User: What is the target, and where does the nanobody sit on it?

Target: MIFGPSIARRVDALLSGGPEDLPNLPFPQLTDREREVLDLIAAGLANPQICDKLGLAVKTVGNHISSIFAKLQVADRAQAIVRARDAGLGR

Starting nanobody: QVQLQESGGGLVQPGGSLRLSCAASGSGTRLNIQGWYRQAPGKQRELVAAILDNGGTNYADSVKGRFTISRDNAKNTVYLQMNSLKPEDTAVYYCTAYSVLLGKTYWGQGTQVTVSS

Backbone model:
């Protein structure tokens, strides 16, 4: 599959761009690690799978999840999944 | 976080082949766009080849039909197979990657490719 010139120009811009050329981040209030954890939650991974994938301790993943829930103002995992998938995470 | 390590560069005669590798480490997240740039002395850096997470590819006109970009997701490694090499392909080749989730672009240190008789 080959993509055309307009997509190629955008790819060149993203690959060559500096930090100030960042697109809109999903959930900018989250840290990079929290966003990674939320992405995996939205993809359907359980906490042990997240620990394995990110190389994190169980307590650390739990702390990230608690922080994510607080920052997103959601009560539980199901609500977090809905918010995350609506924003395009979990693919 | 993400570190990109290139390998496979070197000296080769015109008409020869090289395979560059770019191993990614330090991230549990998808690298949505990965690619290779090159820069020859006195020239601007140019995008040589790119691959998207959906498998879509694009090549500079100067390398179409000679270079092939591919990805091994199990090894988190991107390859550039370079065939029918010409002296004008002489450059430092850089691996790059972009993460949508993190909004960040990553660059390797570069590997020298020299095509000379």
């Amino acid at each position: 599959m080959i993509f055309g010139p307009s997509i190629a120009r955008r790819v060149d811009a993203l690959l060559s761009g500096g930090p100030e050329d960042l697109p809109n981040l999903p959930f900018p209030q989250l840290t990079d690690r929290e966003r990674e954890v939320l992405d995996l939650i939205a993809a359907g991974l359980a906490n042990p799978q997240i620990c394995d994938k990110l190389g994190l301790a169980v307590k650390t993943v739990g702390n990230h999840i608690s922080s994510i829930f607080a920052k997103l103002q959601v009560a539980d995992r199901a609500q977090a999944i809905v918010r995350a998938r609506d924003a395009g995470l979990g693919r | 976080q993400v570190q990109l390590q290139e390998s496979g560069g070197g000296l080769v005669q015109p008409g020869g082949s090289l395979r560059l590798s770019c191993a990614a480490s330090g991230s549990g997240t998808r690298l949505n766009i990965q690619g290779w740039y090159r820069q020859a002395p006195g020239k601007q850096r140019e995008l040589v080849a790119a691959i998207l997470d959906n498998g879509g590819t694009n090549y500079a006109d100067s390398v179409k039909g000679r270079f092939t970009i591919s990805r091994d997701n199990a090894k988190n490694t991107v390859y550039l197979q370079m065939n029918s090499l010409k002296p004008e392909d002489t450059a430092v080749y850089y691996c790059t990657a972009y993460s949508v989730l993190l909004g960040k672009t990553y660059w390797g240190q570069g590997t020298q490719v020299t095509v000379s008789s």

Advisor: It is an Actinomycetes response regulator transcription factor, possibly just one domain. The site spans its N-terminal M1 to F3, a largely hydrophobic helix carrying V11, L14 and L15, the following loop, and a charged patch of D32, R35, E36 and D39. Numbering is sequential along each chain, without an antibody scheme. All structures and effects on binding here are computed, not measured.

User: After the binder edit G to S at position 55, does binding go down?

Advisor: No, predicted binding stays level. Either residue in this CDR2 position only grazes target M1, while binder T96 and W107 lose contacts with target L15. The starting design remains the template, meaning the best so far.

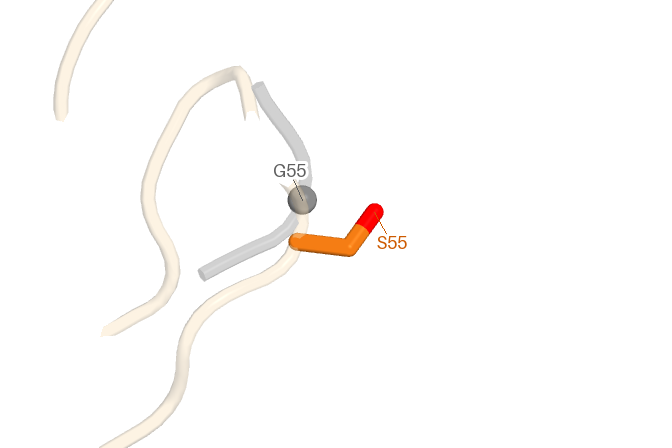
G to S at position 55, with the old residue gray, the new one orange, and no target residue (otherwise blue) near enough to draw. Only one of the repeated predictions is pictured each time, with dashes for its possible hydrogen bonds; the description keeps to bonds found in a majority of the models.

User: How does T to L at position 57 fare against the template?

Advisor: About equally in the prediction, so the template stands. Leucine keeps the backbone-to-backbone hydrogen bonds with target M1 and F3, which need no particular side chain. Another bond to M1 is among several contacts lost, while binder Y59 gains target I2.

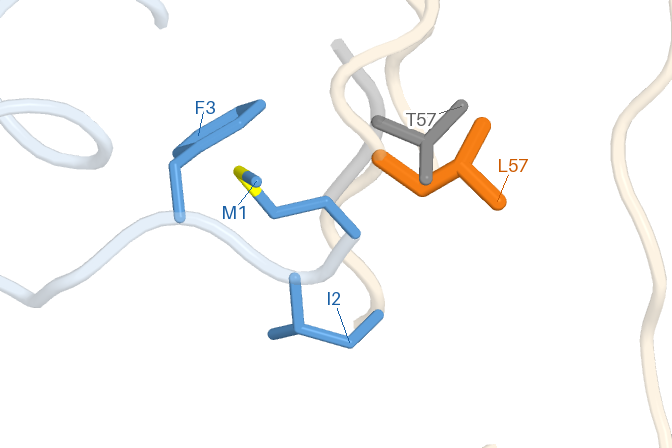
T to L at position 57, beside target M1, I2 and F3.

User: What do T to Q at position 29 and Y to H at position 98 do to the complex?

Advisor: They are predicted to weaken it and are dropped. Binder T29 lay against target E36, and Y98 against target L14 and P23. Histidine may cover that hydrophobic patch poorly, but the mutant cannot be placed reliably, and either edit could be responsible.

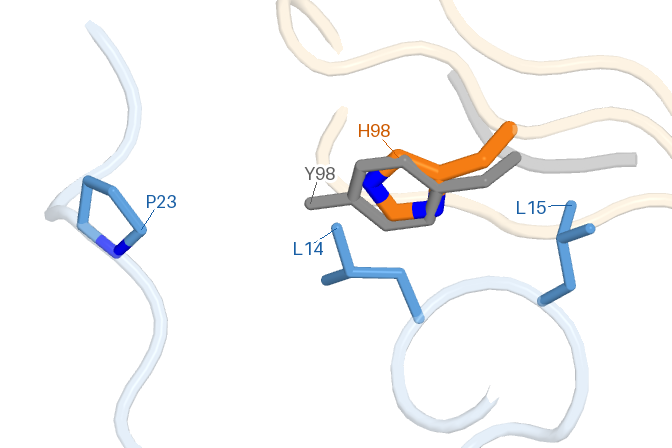
Y to H at position 98, with target L14, L15 and P23.

User: Does binding fall after N to V at position 58?

Advisor: No, predicted binding rises, and this mutant becomes the template. Asparagine touched target F3 and hydrogen-bonded to its backbone. Valine gives up the bond but nestles against target F3, I7 and A8, suggesting that this nonpolar corner prefers a hydrophobic partner.

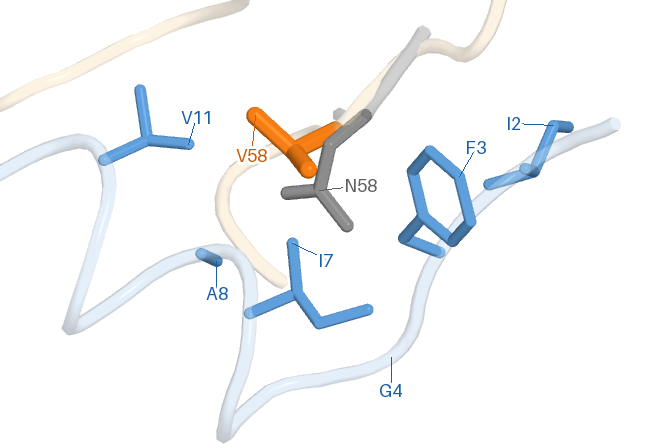
N to V at position 58, among target F3, I7, A8 and V11.

User: How does a mutant fare with Y to F at position 59, L to R at position 101 and L to E at position 102?

Advisor: Worse in the prediction, so it is set aside. Binder Y59 touched target I2, and both leucines lay on the charged patch. Charged replacements may sacrifice packing against the carbon portions of those target side chains, though their placement is uncertain.

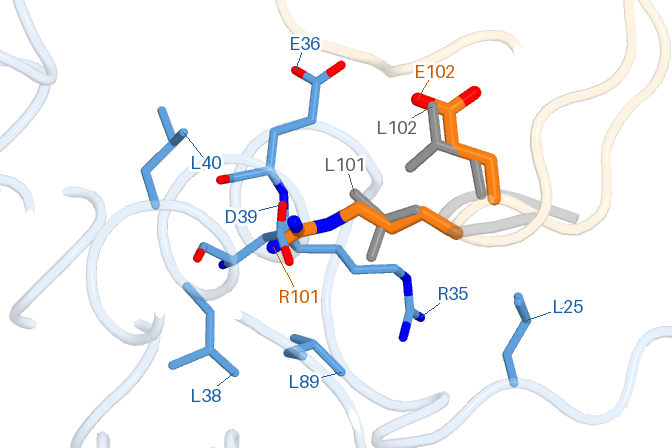
L to R at position 101 and L to E at position 102, laid onto the template's pose near target R35, E36, D39 and L89.

User: What happens to the complex with D to S at position 53, G to A at position 56 and V to Y at position 58?

Advisor: It is predicted to weaken greatly, so the template stays. Binder D53 and G56 made little or no contact, whereas V58 met target F3, I7 and A8. Tyrosine may be too bulky there, but three edits and no dependable structure leave that unproven.

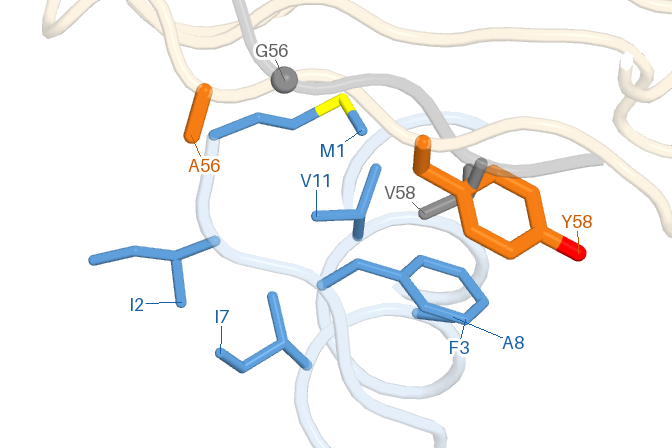
V to Y at position 58 and G to A at position 56, near target M1, F3, I7 and A8.

User: Does binding drop with R to A at position 30, L to K at position 101 and L to W at position 102?

Advisor: Yes, predicted binding drops, and none is kept. Binder R30 rested on target R91, and the leucines on the charged patch. Replacing that pair is again a plausible cause, but no clear binding arrangement emerges to confirm it.

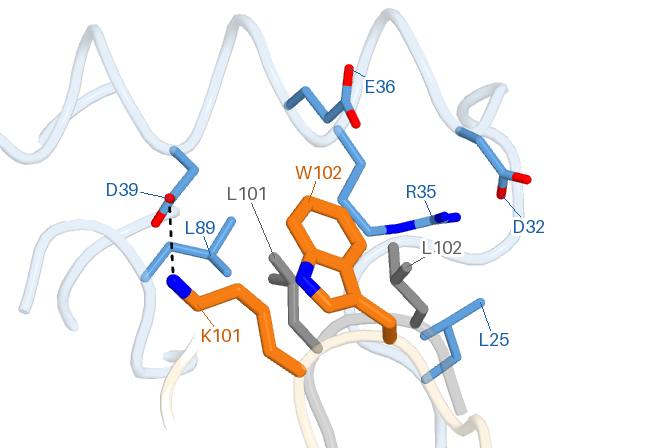
L to K at position 101 and L to W at position 102, with target D32, R35, E36 and D39.

User: How does T to L at position 29 compare with the template?

Advisor: It is predicted to fare worse and is dropped. Threonine brushed target E36, while leucine finds no lasting partner. So small a contact change does not explain the loss.

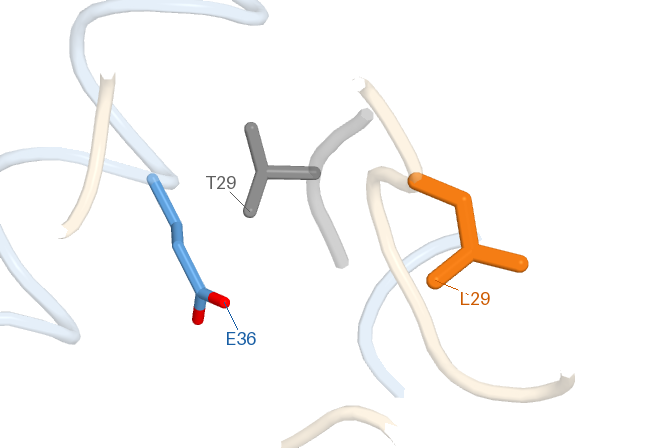
T to L at position 29, near target E36.

User: What do G to L at position 28, T to I at position 29 and N to Q at position 54 do to binding strength?

Advisor: They lower it in the prediction, so the template holds. The original residues only skimmed target E36, L54 and F3. With the mutant's position unresolved, the contacts offer no explanation.

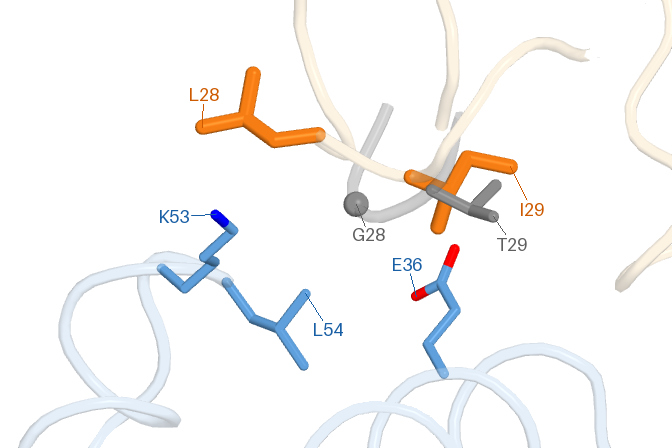
G to L at position 28 and T to I at position 29, near target E36, K53 and L54.

User: After Y to P at position 59, does binding go down?

Advisor: No, it is expected to stay level, and the template is unchanged. Proline meets target I2 as tyrosine did, and binder L52 regains contact with target F3. The aromatic ring appears dispensable.

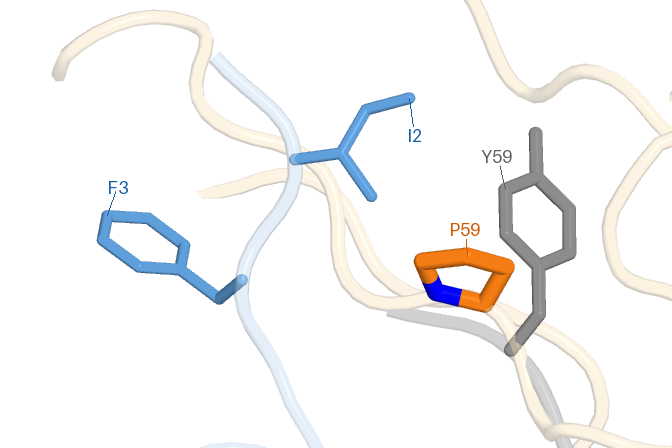
Y to P at position 59, beside target I2 and F3.

User: How does a mutant combining T to L at position 57, Y to P at position 59 and T to K at position 105 fare?

Advisor: Better in the prediction, and all three enter the template. Binder L57 and P59 both touch target I2. Threonine 105 engaged only target L15, whereas lysine hydrogen-bonds to the backbone of target L14, L15 and G17 and lies along L15 and L22. A long, positive side chain plausibly suits the exposed carbonyls at this helix end. The other two edits were neutral separately, which points to lysine, though they could act together.

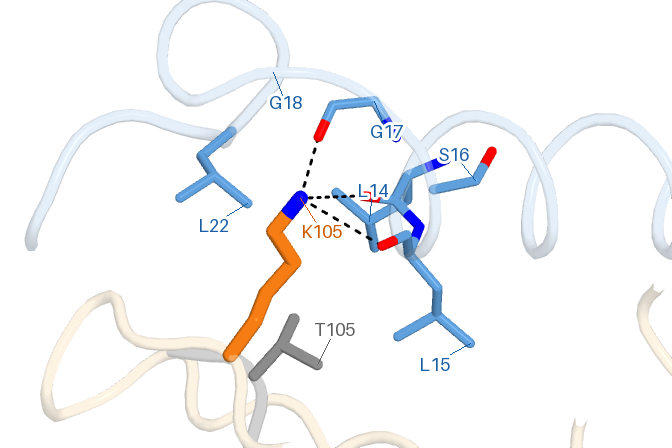
T to K at position 105, with target L14, L15, G17 and L22.

User: What does G to A at position 28 do to the strength of the complex?

Advisor: Nothing notable is predicted, so the template keeps glycine. Faint contact with target E36 and L54 becomes equally faint contact with target K53 and L54.

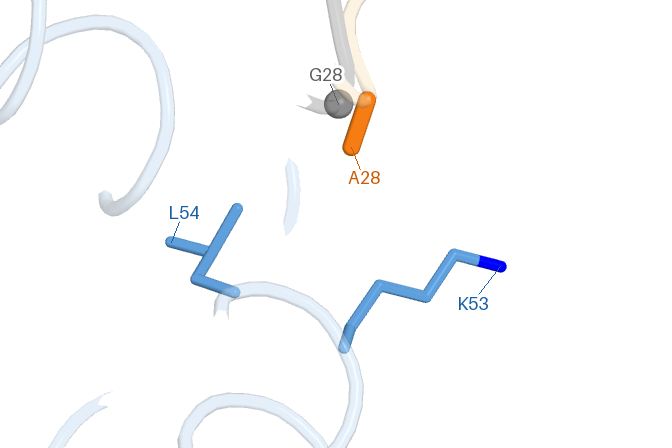
G to A at position 28, near target K53 and L54.

User: Does binding decline after K to Q at position 105?

Advisor: Yes, predicted binding falls sharply, so lysine stays. Glutamine holds target L15 but loses the bonds to L14 and G17 and the contact with L22. Binder L101 also loses a backbone hydrogen bond to target R35. This single edit suggests that lysine's reach, charge or both matter.

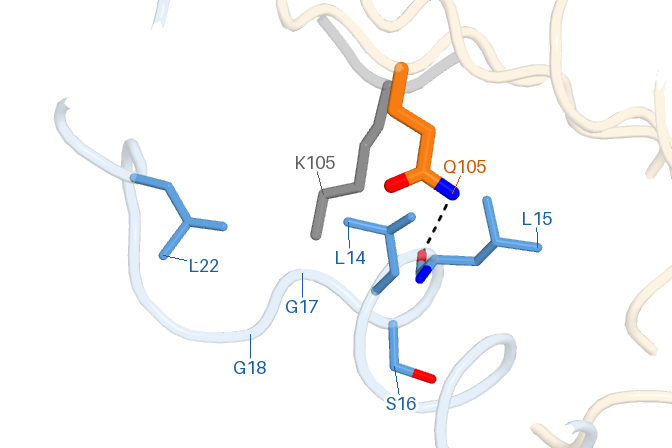
K to Q at position 105, with target L14, L15, G17 and L22.

User: How do R to N at position 30 and L to D at position 57 fare together?

Advisor: Far worse in the prediction, and both are dropped. Binder R30 bonded to the backbone of target R91, while L57 paired with the target's N-terminal backbone and touched I2. Aspartate may suit that nonpolar neighbour poorly, but no trustworthy structure separates the two effects.

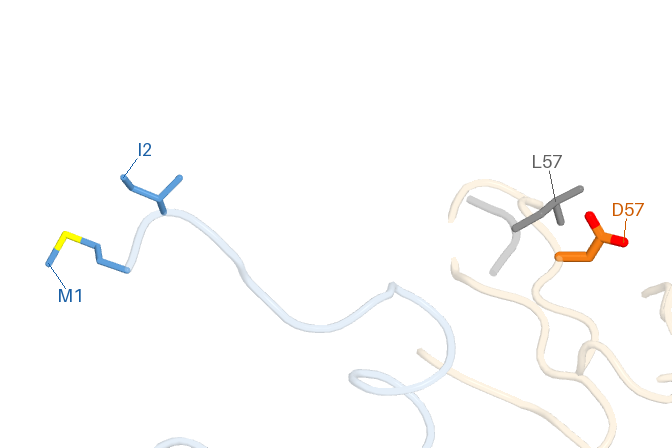
L to D at position 57, beside target M1 and I2.

User: What do G to A at position 28 and V to F at position 100 do to the complex?

Advisor: They are predicted to strengthen it, and both join the template. Alanine has no stable contact and was neutral alone, so phenylalanine is the likely contributor. Like valine, it rests on target P26, and an aromatic face may cover the proline ring better.

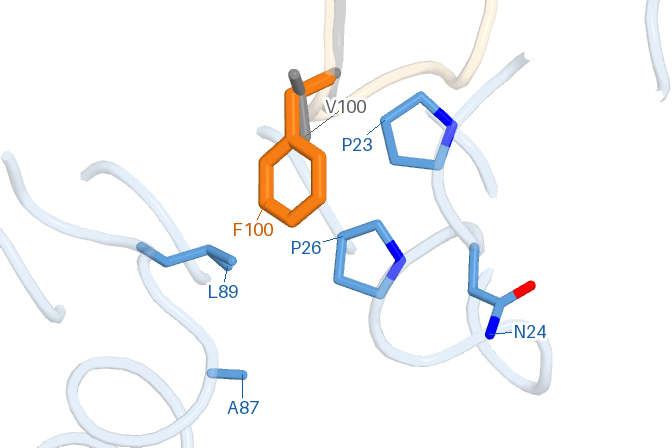
V to F at position 100, among target P23, P26, A87 and L89.

User: Does binding go down with I to L at position 33?

Advisor: Yes, computed binding goes down, so isoleucine stays. Contact shifts from target L14 and L15 to V11 and L15, and binder K104 loses its salt bridge with target D32. The two side chains are isomers, so shape seems to matter beyond hydrophobicity.

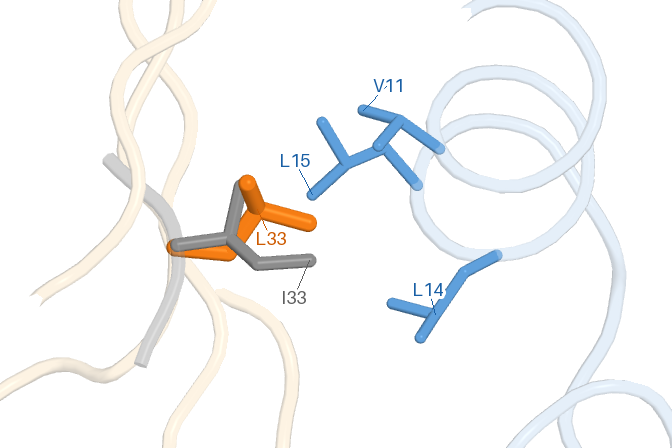
I to L at position 33, with target V11, L14 and L15.

User: How does a mutant with S to N at position 27, T to M at position 96 and G to F at position 103 compare?

Advisor: It is predicted to fare much worse and is discarded. Binder T96 sat against target L15, S27 grazed target E36, and G103 grazed target L22 and L25. Every replacement is larger, so crowding is plausible, but the mutant's placement is too uncertain to tell.

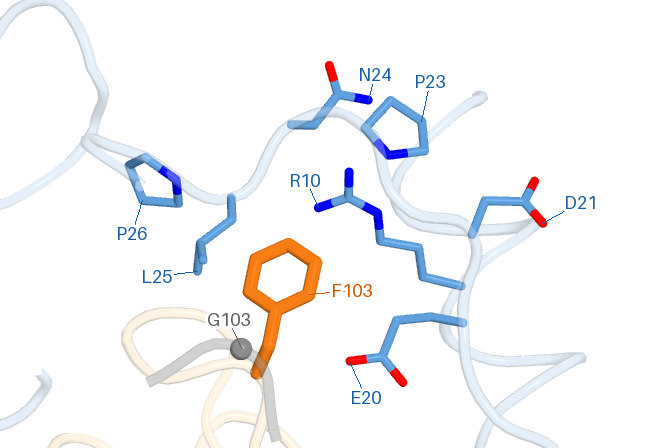
G to F at position 103, near target P23, N24, L25 and P26.

User: What does A to V at position 28 do to binding strength?

Advisor: It raises predicted strength, making this mutant the template. Alanine had no steady partner, valine only brushes target E36, and binder R30 loses a salt bridge with target D39. These contacts do not explain the gain.

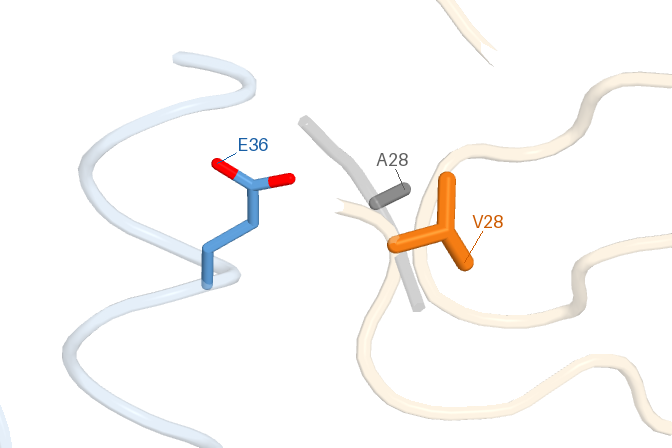
A to V at position 28, near target E36.

User: After L to M at position 101, does binding fall?

Advisor: Yes, predicted binding falls steeply, and leucine stays. It lay against target R35, E36, D39 and L89, with its backbone bonded to R35. The mutant yields no reliable arrangement, which suggests that flexible, unbranched methionine cannot reproduce leucine's fit.

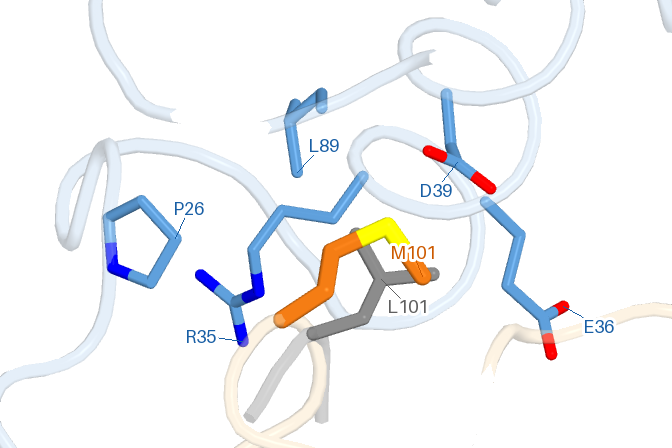
L to M at position 101, with target R35, E36, D39 and L89.

User: Which design is best overall, and what does this target want from a binder?

Advisor: The best is the latest template: QVQLQESGGGLVQPGGSLRLSCAASGSVTRLNIQGWYRQAPGKQRELVAAILDNGGLVPADSVKGRFTISRDNAKNTVYLQMNSLKPEDTAVYYCTAYSFLLGKKYWGQGTQVTVSS

It is predicted to bind far better than the start, with a confidently modelled interface. Its new residues are V28, L57, V58, P59, F100 and K105.

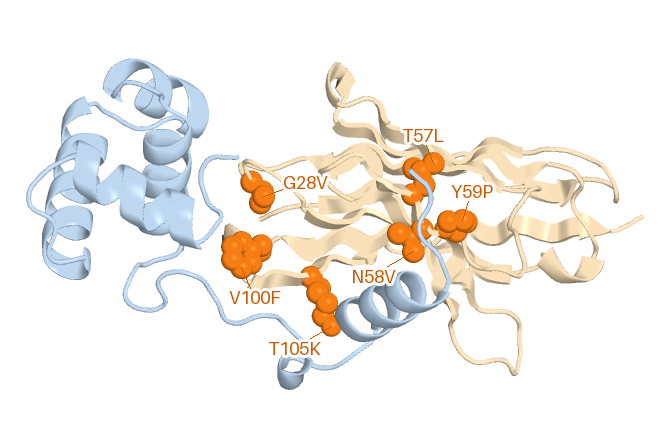
The whole final complex, with the target pale blue, the binder pale orange and side chains that differ from the start as orange spheres.

At the target's N-terminus, the predictions favor backbone pairing through binder position 57 and a compact hydrophobic valine at 58, while 59 accepts tyrosine or proline. Along the adjoining helix, they favor binder I33 against target L14 and L15, and lysine at 105 to reach the carbonyls at its end. Binder Y37 on target D12 and Y98 on target L14 and P23 add contacts, though neither is tested alone.

Further along, they favor an aromatic ring at binder position 100 over target P26 and leucine at 101 despite its charged surroundings, with binder L102 and K104 meeting target D32. At the binder's edge, they prefer V28 and T29 for reasons the contacts leave open.

The clearest edits to avoid are glutamine at 105, methionine at 101 and leucine at 29 or 33. Charge at 57, 101 or 102 and extra bulk at 58, 96 or 103 also look unfavorable, although those predictions come only from combined edits.